The target was an acylphosphatase from an unclassified Acinetobacter, a small enzyme that hydrolyzes acyl phosphates. The site lay along a helix and the neighboring strand, and the binder was a 117-residue nanobody.

Target sequence: MRYLKLTIQGLVQGVGFRRWFMEQALKLHLTGYVKNMDNGDVEAIIVGTYQDVNDMIKLAMAGPHNSKVKQIFYEDLIDIKERDFDNFQIRQ

Starting nanobody: QVQLVESGGGLVQSGDSLRLSCTASGRLLSFNFVGWYRQAPGKRRELVADITKDGTLLYADSVKGRFTISRDNTKDTVYLQMNSLKPEDTAVYYCNAWDSSGALLYWGKGTQVTVSS

Modelled complex:
Amino acid sequence: MRYLKLTIQGLVQGVGFRRWFMEQALKLHLTGYVKNMDNGDVEAIIVGTYQDVNDMIKLAMAGPHNSKVKQIFYEDLIDIKERDFDNFQIRQ
Amino acid sequence: QVQLVESGGGLVQSGDSLRLSCTASGRLLSFNFVGWYRQAPGKRRELVADITKDGTLLYADSVKGRFTISRDNTKDTVYLQMNSLKPEDTAVYYCNAWDSSGALLYWGKGTQVTVSS
């Protein structure tokens, strides 16, 4: 299992990005969340197989119609033992 | 068959800069993603930076603010500018290219970067 934090920058709020992201994550059997940040970024936590997490990164770089993803930063989270995510959620 | 050739690696001191180049024998625009991975001894190969044909960027957070990926499509070359190098950046750096289907995946042979303290 791979645990990833994504910081997604660009025209990514108010364009259906979080709903679209959740839909892709569910298709890839990922758990975690996606959330708008006060600075205009989108933050996501994604948990799944190495392949599914990689596929989600590539999808996020494209984004949905009407979005414009400029750049993404990713960070591997080294130690999530509690399995805090049993589903995928949009967080406010 | 596309070939990817990396250059620009070497031995440098902490705080130095290096610029890696990766030249493709075919058109870079034929690939949805072109980028850089690195592998240190005893570690997994990790994605360092990636760029789409439309110019969307991805970076590992560990290189944020220090590394910059760019491409010159007229030269079919992707670059990695590495500033403020640290000993933990020591690795073999590989160029990688693939399409969105993942069916066509190409790797360079790698270039060694060694950063001494």

All structures and effects described here came from computational prediction of the interface, not from measurement. Numbering runs sequentially along each chain rather than by an antibody scheme, and residues are the binder's unless marked as the target's. Each step was built on and compared with the parent sequence, the best design up to that point.

Step 1 made F33V in CDR1 and D50Y, L57F and L58F in CDR2. F33 had rested on target K58 and M61, and D50 had formed a salt bridge with that lysine. L57 had paired its backbone with target K70 and I72, while L58 lay against target M61, I72 and Y74. The set was predicted to be very harmful. No reliable pose emerged; losing the charge pair while reshaping the nonpolar surface beside it was a plausible cause.

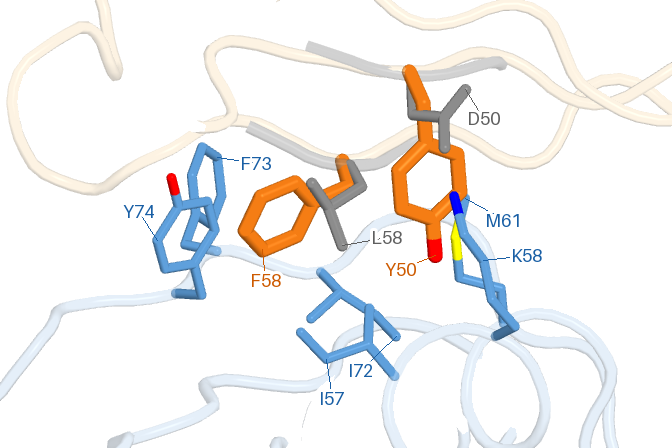
L58F and D50Y overlaid on the parent pose, with old side chains in gray, new ones in orange, and target residues including K58, M61, I72 and Y74 in blue. In every panel, a dashed line is a polar contact in that particular model; the text goes by what most predictions agree on, which may be fewer bonds.

Step 2 combined K53S in CDR2 with D99R and S100T in CDR3, where none of the old residues had held a steady contact with the target. These changes were expected to hurt badly. The binder could no longer be placed with confidence, which the contacts did not explain.

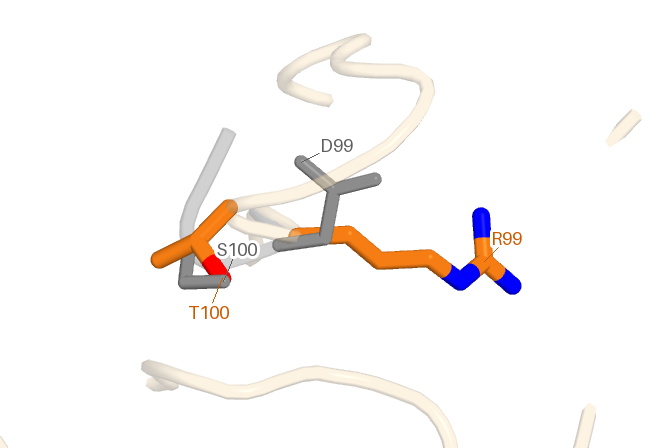
S100T and D99R overlaid on the parent pose, with no target residue near enough to draw.

Step 3 rewrote a stretch of CDR2 with T56Y, L57I, L58M and Y59I. T56 had touched target M61 and V69 and hydrogen-bonded to the latter's backbone. L57 and Y59, flanking the packed L58, had made backbone bonds to target K70, I72 and Y74. A large destabilization of the complex was predicted, and the pose became uncertain. Backbone pairing depends on the surrounding side chains fitting, and these perhaps did not.

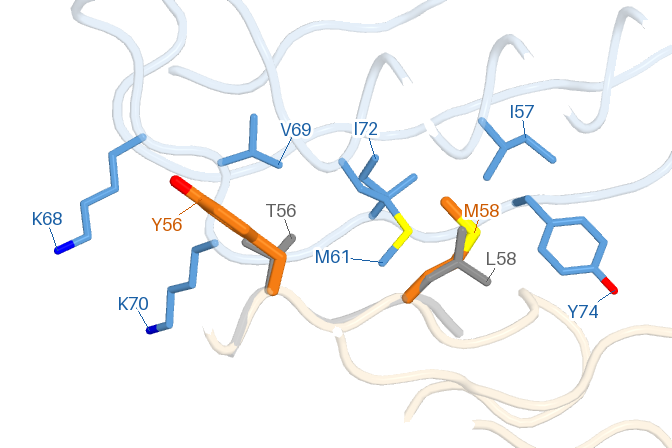
L58M and T56Y overlaid on the parent pose, near target M61, V69, I72 and Y74.

Step 4 tried F33H, T56Y and Y59S. F33 had lain on the target helix, T56 against target M61 and V69, and Y59 on target F73. The combination was predicted to be strongly harmful. It gave no dependable pose, possibly because two nonpolar contacts were weakened just as a large ring replaced the compact threonine.

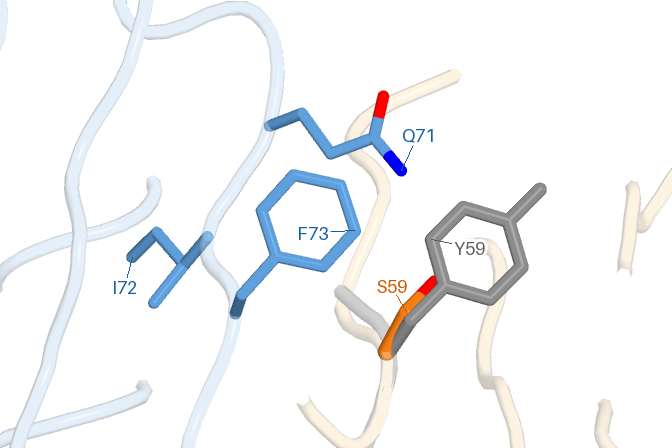
Y59S beside target Q71, I72 and F73.

Step 5 introduced T52S, D54G and G55D in CDR2. T52 had packed against target M61, D54 had lacked a steady partner, and G55 had grazed target K70. Together they were expected to help, and the variant became the parent sequence. S52, G54 and D55 only brushed target M61, K68 and K70, respectively, while T56 gained a hydrogen bond to the backbone of target M61. Moving the flexible glycine may have let the loop settle better, although no single change could be credited.

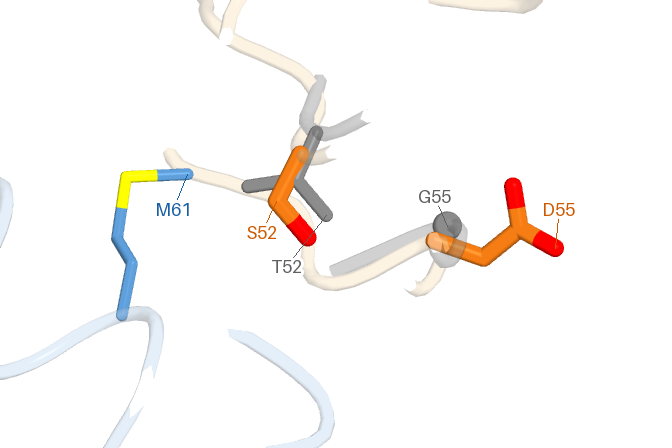
T52S and G55D with target M61.

Step 6 made the reversion S52T along with W98L and S101P in CDR3. S52 had scarcely reached target M61, W98 had leaned on target K58, and S101 had no regular contact. The changes were predicted to stabilize the complex, and all were carried forward. T52 packed against target M61 again, L98 kept the contact with target K58, and P101 settled on target K58 and L59, while the extra T56 hydrogen bond disappeared. Proline may have both stiffened the loop and covered more of the helix, but its share was not isolated.

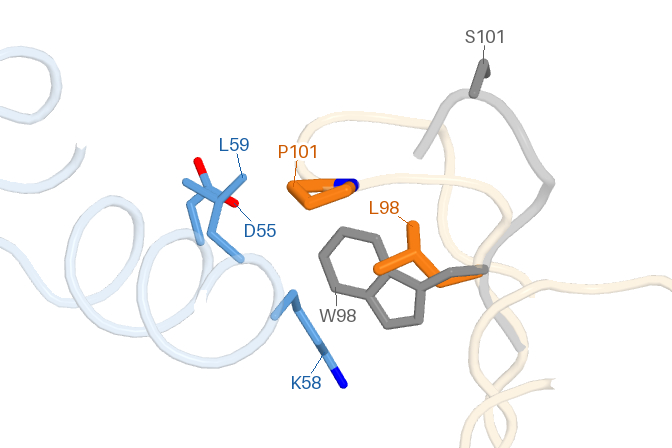
S101P and W98L near target D55, K58 and L59, with the old binder overlaid on the new pose.

Step 7 made L29S in CDR1 and A103N and L105E in CDR3, all at positions without a steady target contact. This was expected to hurt considerably. The new residues found no partners either, and framework L47 lost its packing on target Y74. An indirect effect on loop shape was possible, but the contacts offered little explanation.

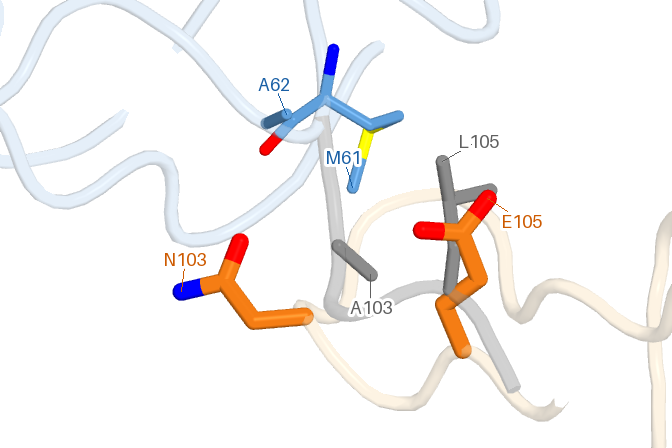
L105E and A103N with target M61 and A62, the old binder overlaid on the new pose.

Step 8 brought in D50A, T56L, L58G and Y59F. In the parent sequence, D50 paired with target K58 and touched target M61, T56 bonded to target V69, L58 nestled among target I57, M61, I72 and Y74, and Y59 covered target F73. The result was predicted to be severely harmful, with no trustworthy pose. Removing a charge, a bonding hydroxyl and a central leucine at once probably left too little to hold the site.

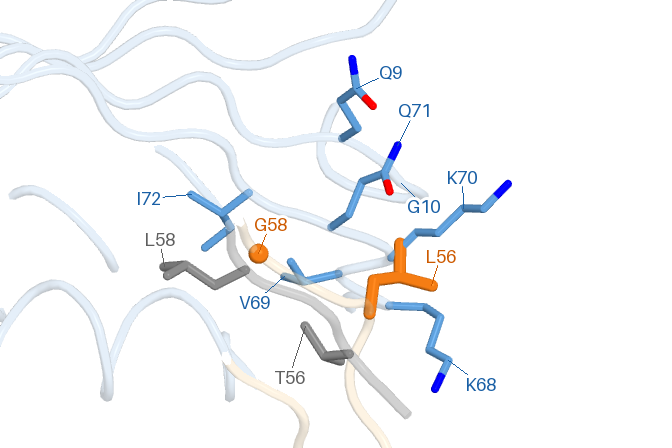
L58G and T56L overlaid on the parent pose, near the target strand from K68 to I72.

Step 9 changed CDR2 through I51L, G54N, T56L and L57V. I51 had grazed target M61, the G54 backbone had bonded to target K68, T56 had bonded to target V69, and L57 had rested on target Q71. The complex was predicted to be greatly destabilized. L51 and V57 preserved the old contacts, and L56 still packed, but the hydrogen bonds at 54 and 56 were gone. L58 also lost target I57 and P101 lost target L59, suggesting a loosening that spread beyond the changed residues.

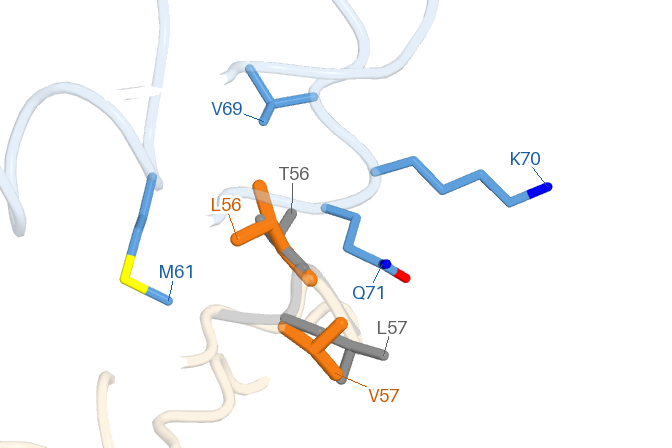
L57V and T56L with target M61, V69, K70 and Q71.

Step 10 combined L29S, T56V and P101S. L29 had no steady partner, T56 had bonded to the backbone of target V69, and P101 had sat on target K58 and L59. The trio was expected to hurt. Neither serine engaged the target, V56 packed without the hydrogen bond, D50 lost target M61, and G54 lost its bond to target K68. Valine has threonine's shape without its hydroxyl, so that group likely mattered, as may the proline.

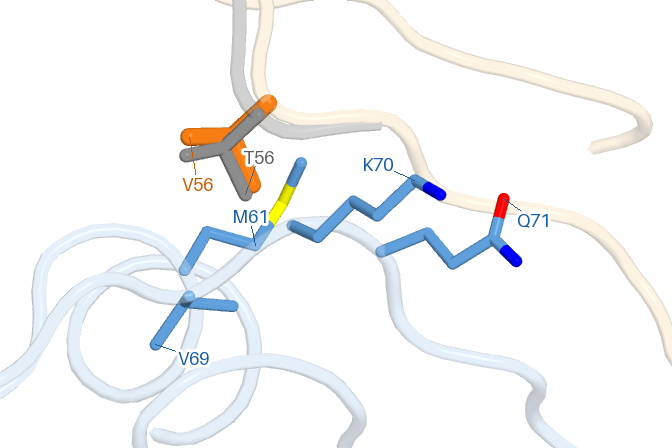
T56V with target M61, V69, K70 and Q71.

Step 11 made D50V, I51R and T52D. D50 had supplied the salt bridge to target K58, and all three had touched target M61, I51 only lightly. These changes were predicted to be very harmful. The binder adopted a different pose, with D52 bridging to target K58 and hydrogen-bonding to target N54, while V50 packed against the lysine and R51 brushed it. The relocated salt bridge apparently could not make up for leaving target M61.

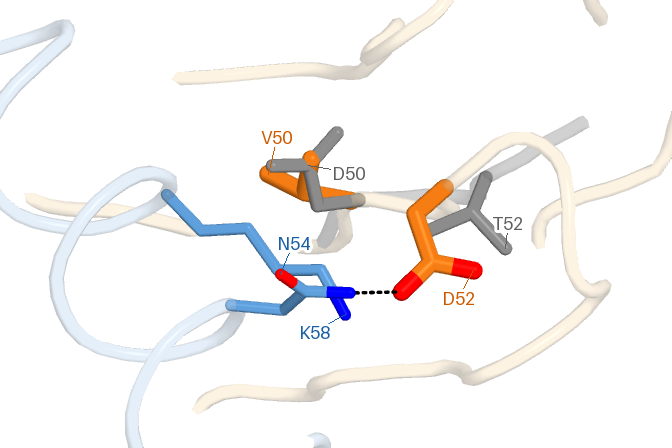
T52D and D50V with target N54 and K58, the old binder overlaid on the new pose.

Step 12 spanned the three loops with L28I, K53S, L98Q and L105E. Only L98 had made a steady contact, against target K58. The set was predicted to be helpful and was taken into the parent sequence. Q98 hydrogen-bonded to target K58 and E105 just reached target N54, while I28 and S53 had no regular partners. An amide can accept a hydrogen bond from lysine, a plausible though unisolated source of the gain. K53S and L105E had each appeared in a harmful set before, so they were tolerated at least in this context.

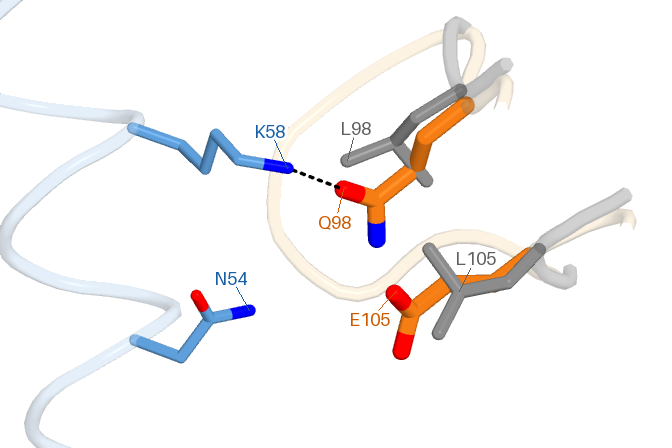
L98Q and L105E with target N54 and K58.

Step 13 tried G54K, Y59W and G102R. G54 had bonded through its backbone to target K68, Y59 had paired with the target strand and covered target F73, and G102 had skimmed target D55. The changes were predicted to destabilize the complex. W59 kept the old contacts and added a hydrogen bond to target Q71, and R102 packed against target D55, but K54 held no steady contact. Losing the glycine's bond, and adding positive charge near target lysines, may have outweighed the additions.

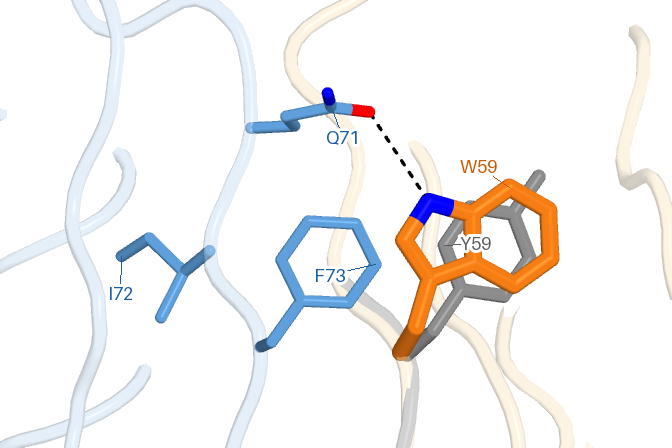
Y59W beside target Q71, I72 and F73.

Step 14 introduced D50V, I51Y and L58W. D50 had paired with target K58, I51 had lightly touched target M61, and L58 had filled the nonpolar patch between the target's helix and strand. They were expected to hurt greatly, and no pose was convincing. Tryptophan was perhaps too large for that patch, and valine offered the lysine no countercharge.

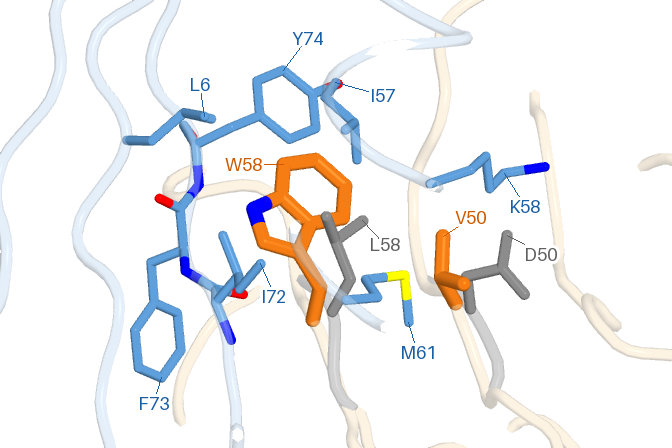
L58W and D50V overlaid on the parent pose, near target I57, K58, M61, I72 and Y74.

Step 15 made T52S, T56V and Q98Y. T52 had rested on target M61, while T56 and Q98 had hydrogen-bonded to target V69 and K58, respectively. The predicted effect was harmful. S52 made only a glancing contact, and V56 and Y98 packed without those bonds. Target K58 gained a salt bridge with E105 but lost the one with D50, along with its packing against F33. The lysine seemed to have been drawn out of a better arrangement.

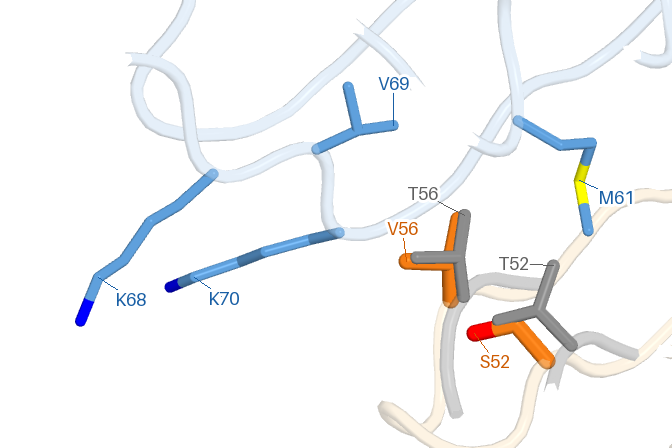
T56V and T52S with target M61, K68, V69 and K70.

Step 16 joined S30R and N32S in CDR1 to T56V and P101S. S30 and N32 had lacked steady contacts, T56 had bonded to the target strand, and P101 had lain on the target helix. This was expected to hurt. R30, S32 and S101 found no partners, V56 packed without a hydrogen bond, and D50 lost target M61. The resemblance to step 10 pointed to the two shared changes without separating them.

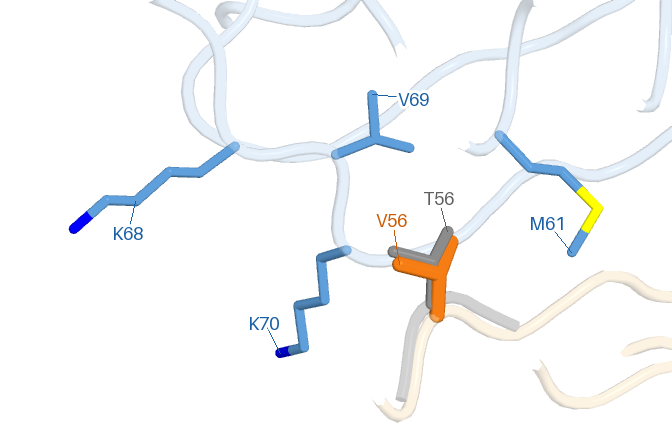
T56V with target M61, K68, V69 and K70.

Step 17 combined F33Y, D55T and P101E. F33 had covered target K58 and M61, binder D55 had grazed target K70, and P101 had touched target K58 and L59. The set was predicted to destabilize the complex sharply. Y33 kept its packing and added a hydrogen bond to the backbone of target K58, and T55 remained marginal. However, E101 made no steady contact and Q98 lost its bond to the lysine, so a weaker CDR3 hold on the helix was a likely contributor.

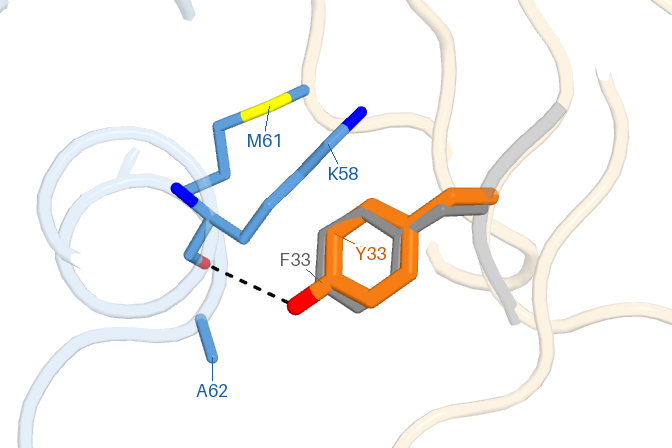
F33Y with target K58, M61 and A62.

Step 18 made D50M, T56W, Y59W and E105T. The old residues had met target K58, V69, F73 and, faintly, N54, respectively. The combination was predicted to be highly harmful, and the binder's placement was unresolved. Loss of the salt bridge and crowding at position 56 were reasonable suspects.

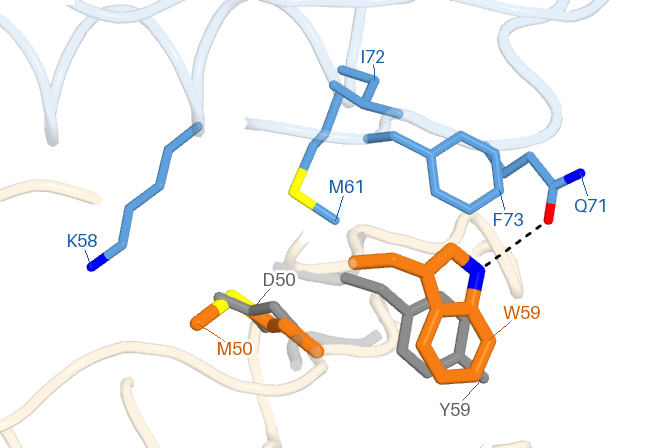
Y59W and D50M with target K58, M61, Q71, I72 and F73.

The best design overall came from step 12. It differed from the start by L28I, K53S, D54G, G55D, W98Q, S101P and L105E, which together were predicted to stabilize the complex greatly, and its interface was modelled with confidence.

Final nanobody: QVQLVESGGGLVQSGDSLRLSCTASGRILSFNFVGWYRQAPGKRRELVADITSGDTLLYADSVKGRFTISRDNTKDTVYLQMNSLKPEDTAVYYCNAQDSPGALEYWGKGTQVTVSS

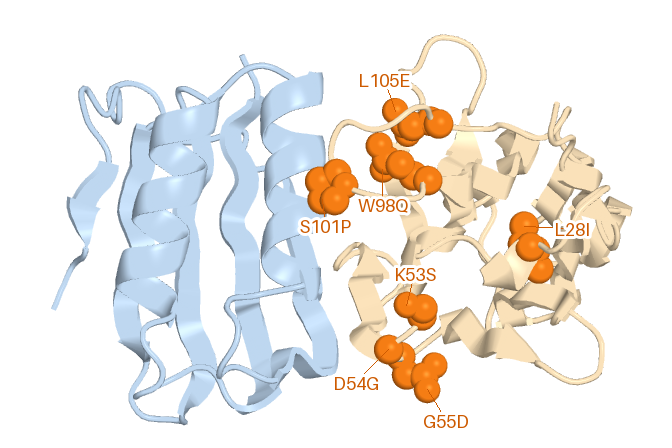
The whole final complex, with the target in pale blue, the binder in pale orange and side chains that differ from the start as orange spheres.

The predictions favored a binder that paired with the target strand while covering the adjacent helix. The backbones of L57, Y59 and framework D61 ran along target K70, I72 and Y74, with an aromatic ring at 59 on target F73 and framework L47 and A60 on target Y74. A medium-sized nonpolar leucine at 58 fitted among target I57, M61, I72 and Y74, and F33 and T52 added cover over the methionine. Threonine at 56 supplied both packing and a hydroxyl for the backbone of target V69, while glycine at 54 made a backbone bond to target K68. Around target K58, the favored arrangement was an acid at 50, an amide at 98, and nonpolar support from F33 and P101.

The predictions disfavored every set that replaced F33, D50, T56 or residues 57 to 59, or that removed G54 or P101 once present. Because changes always came in groups, these were patterns rather than verdicts on single residues. They argued against removing or relocating the acid at 50, giving up the small hydroxyl-bearing side chain at 56, enlarging or emptying position 58, and gaining a new hydrogen bond or salt bridge at the cost of established contacts.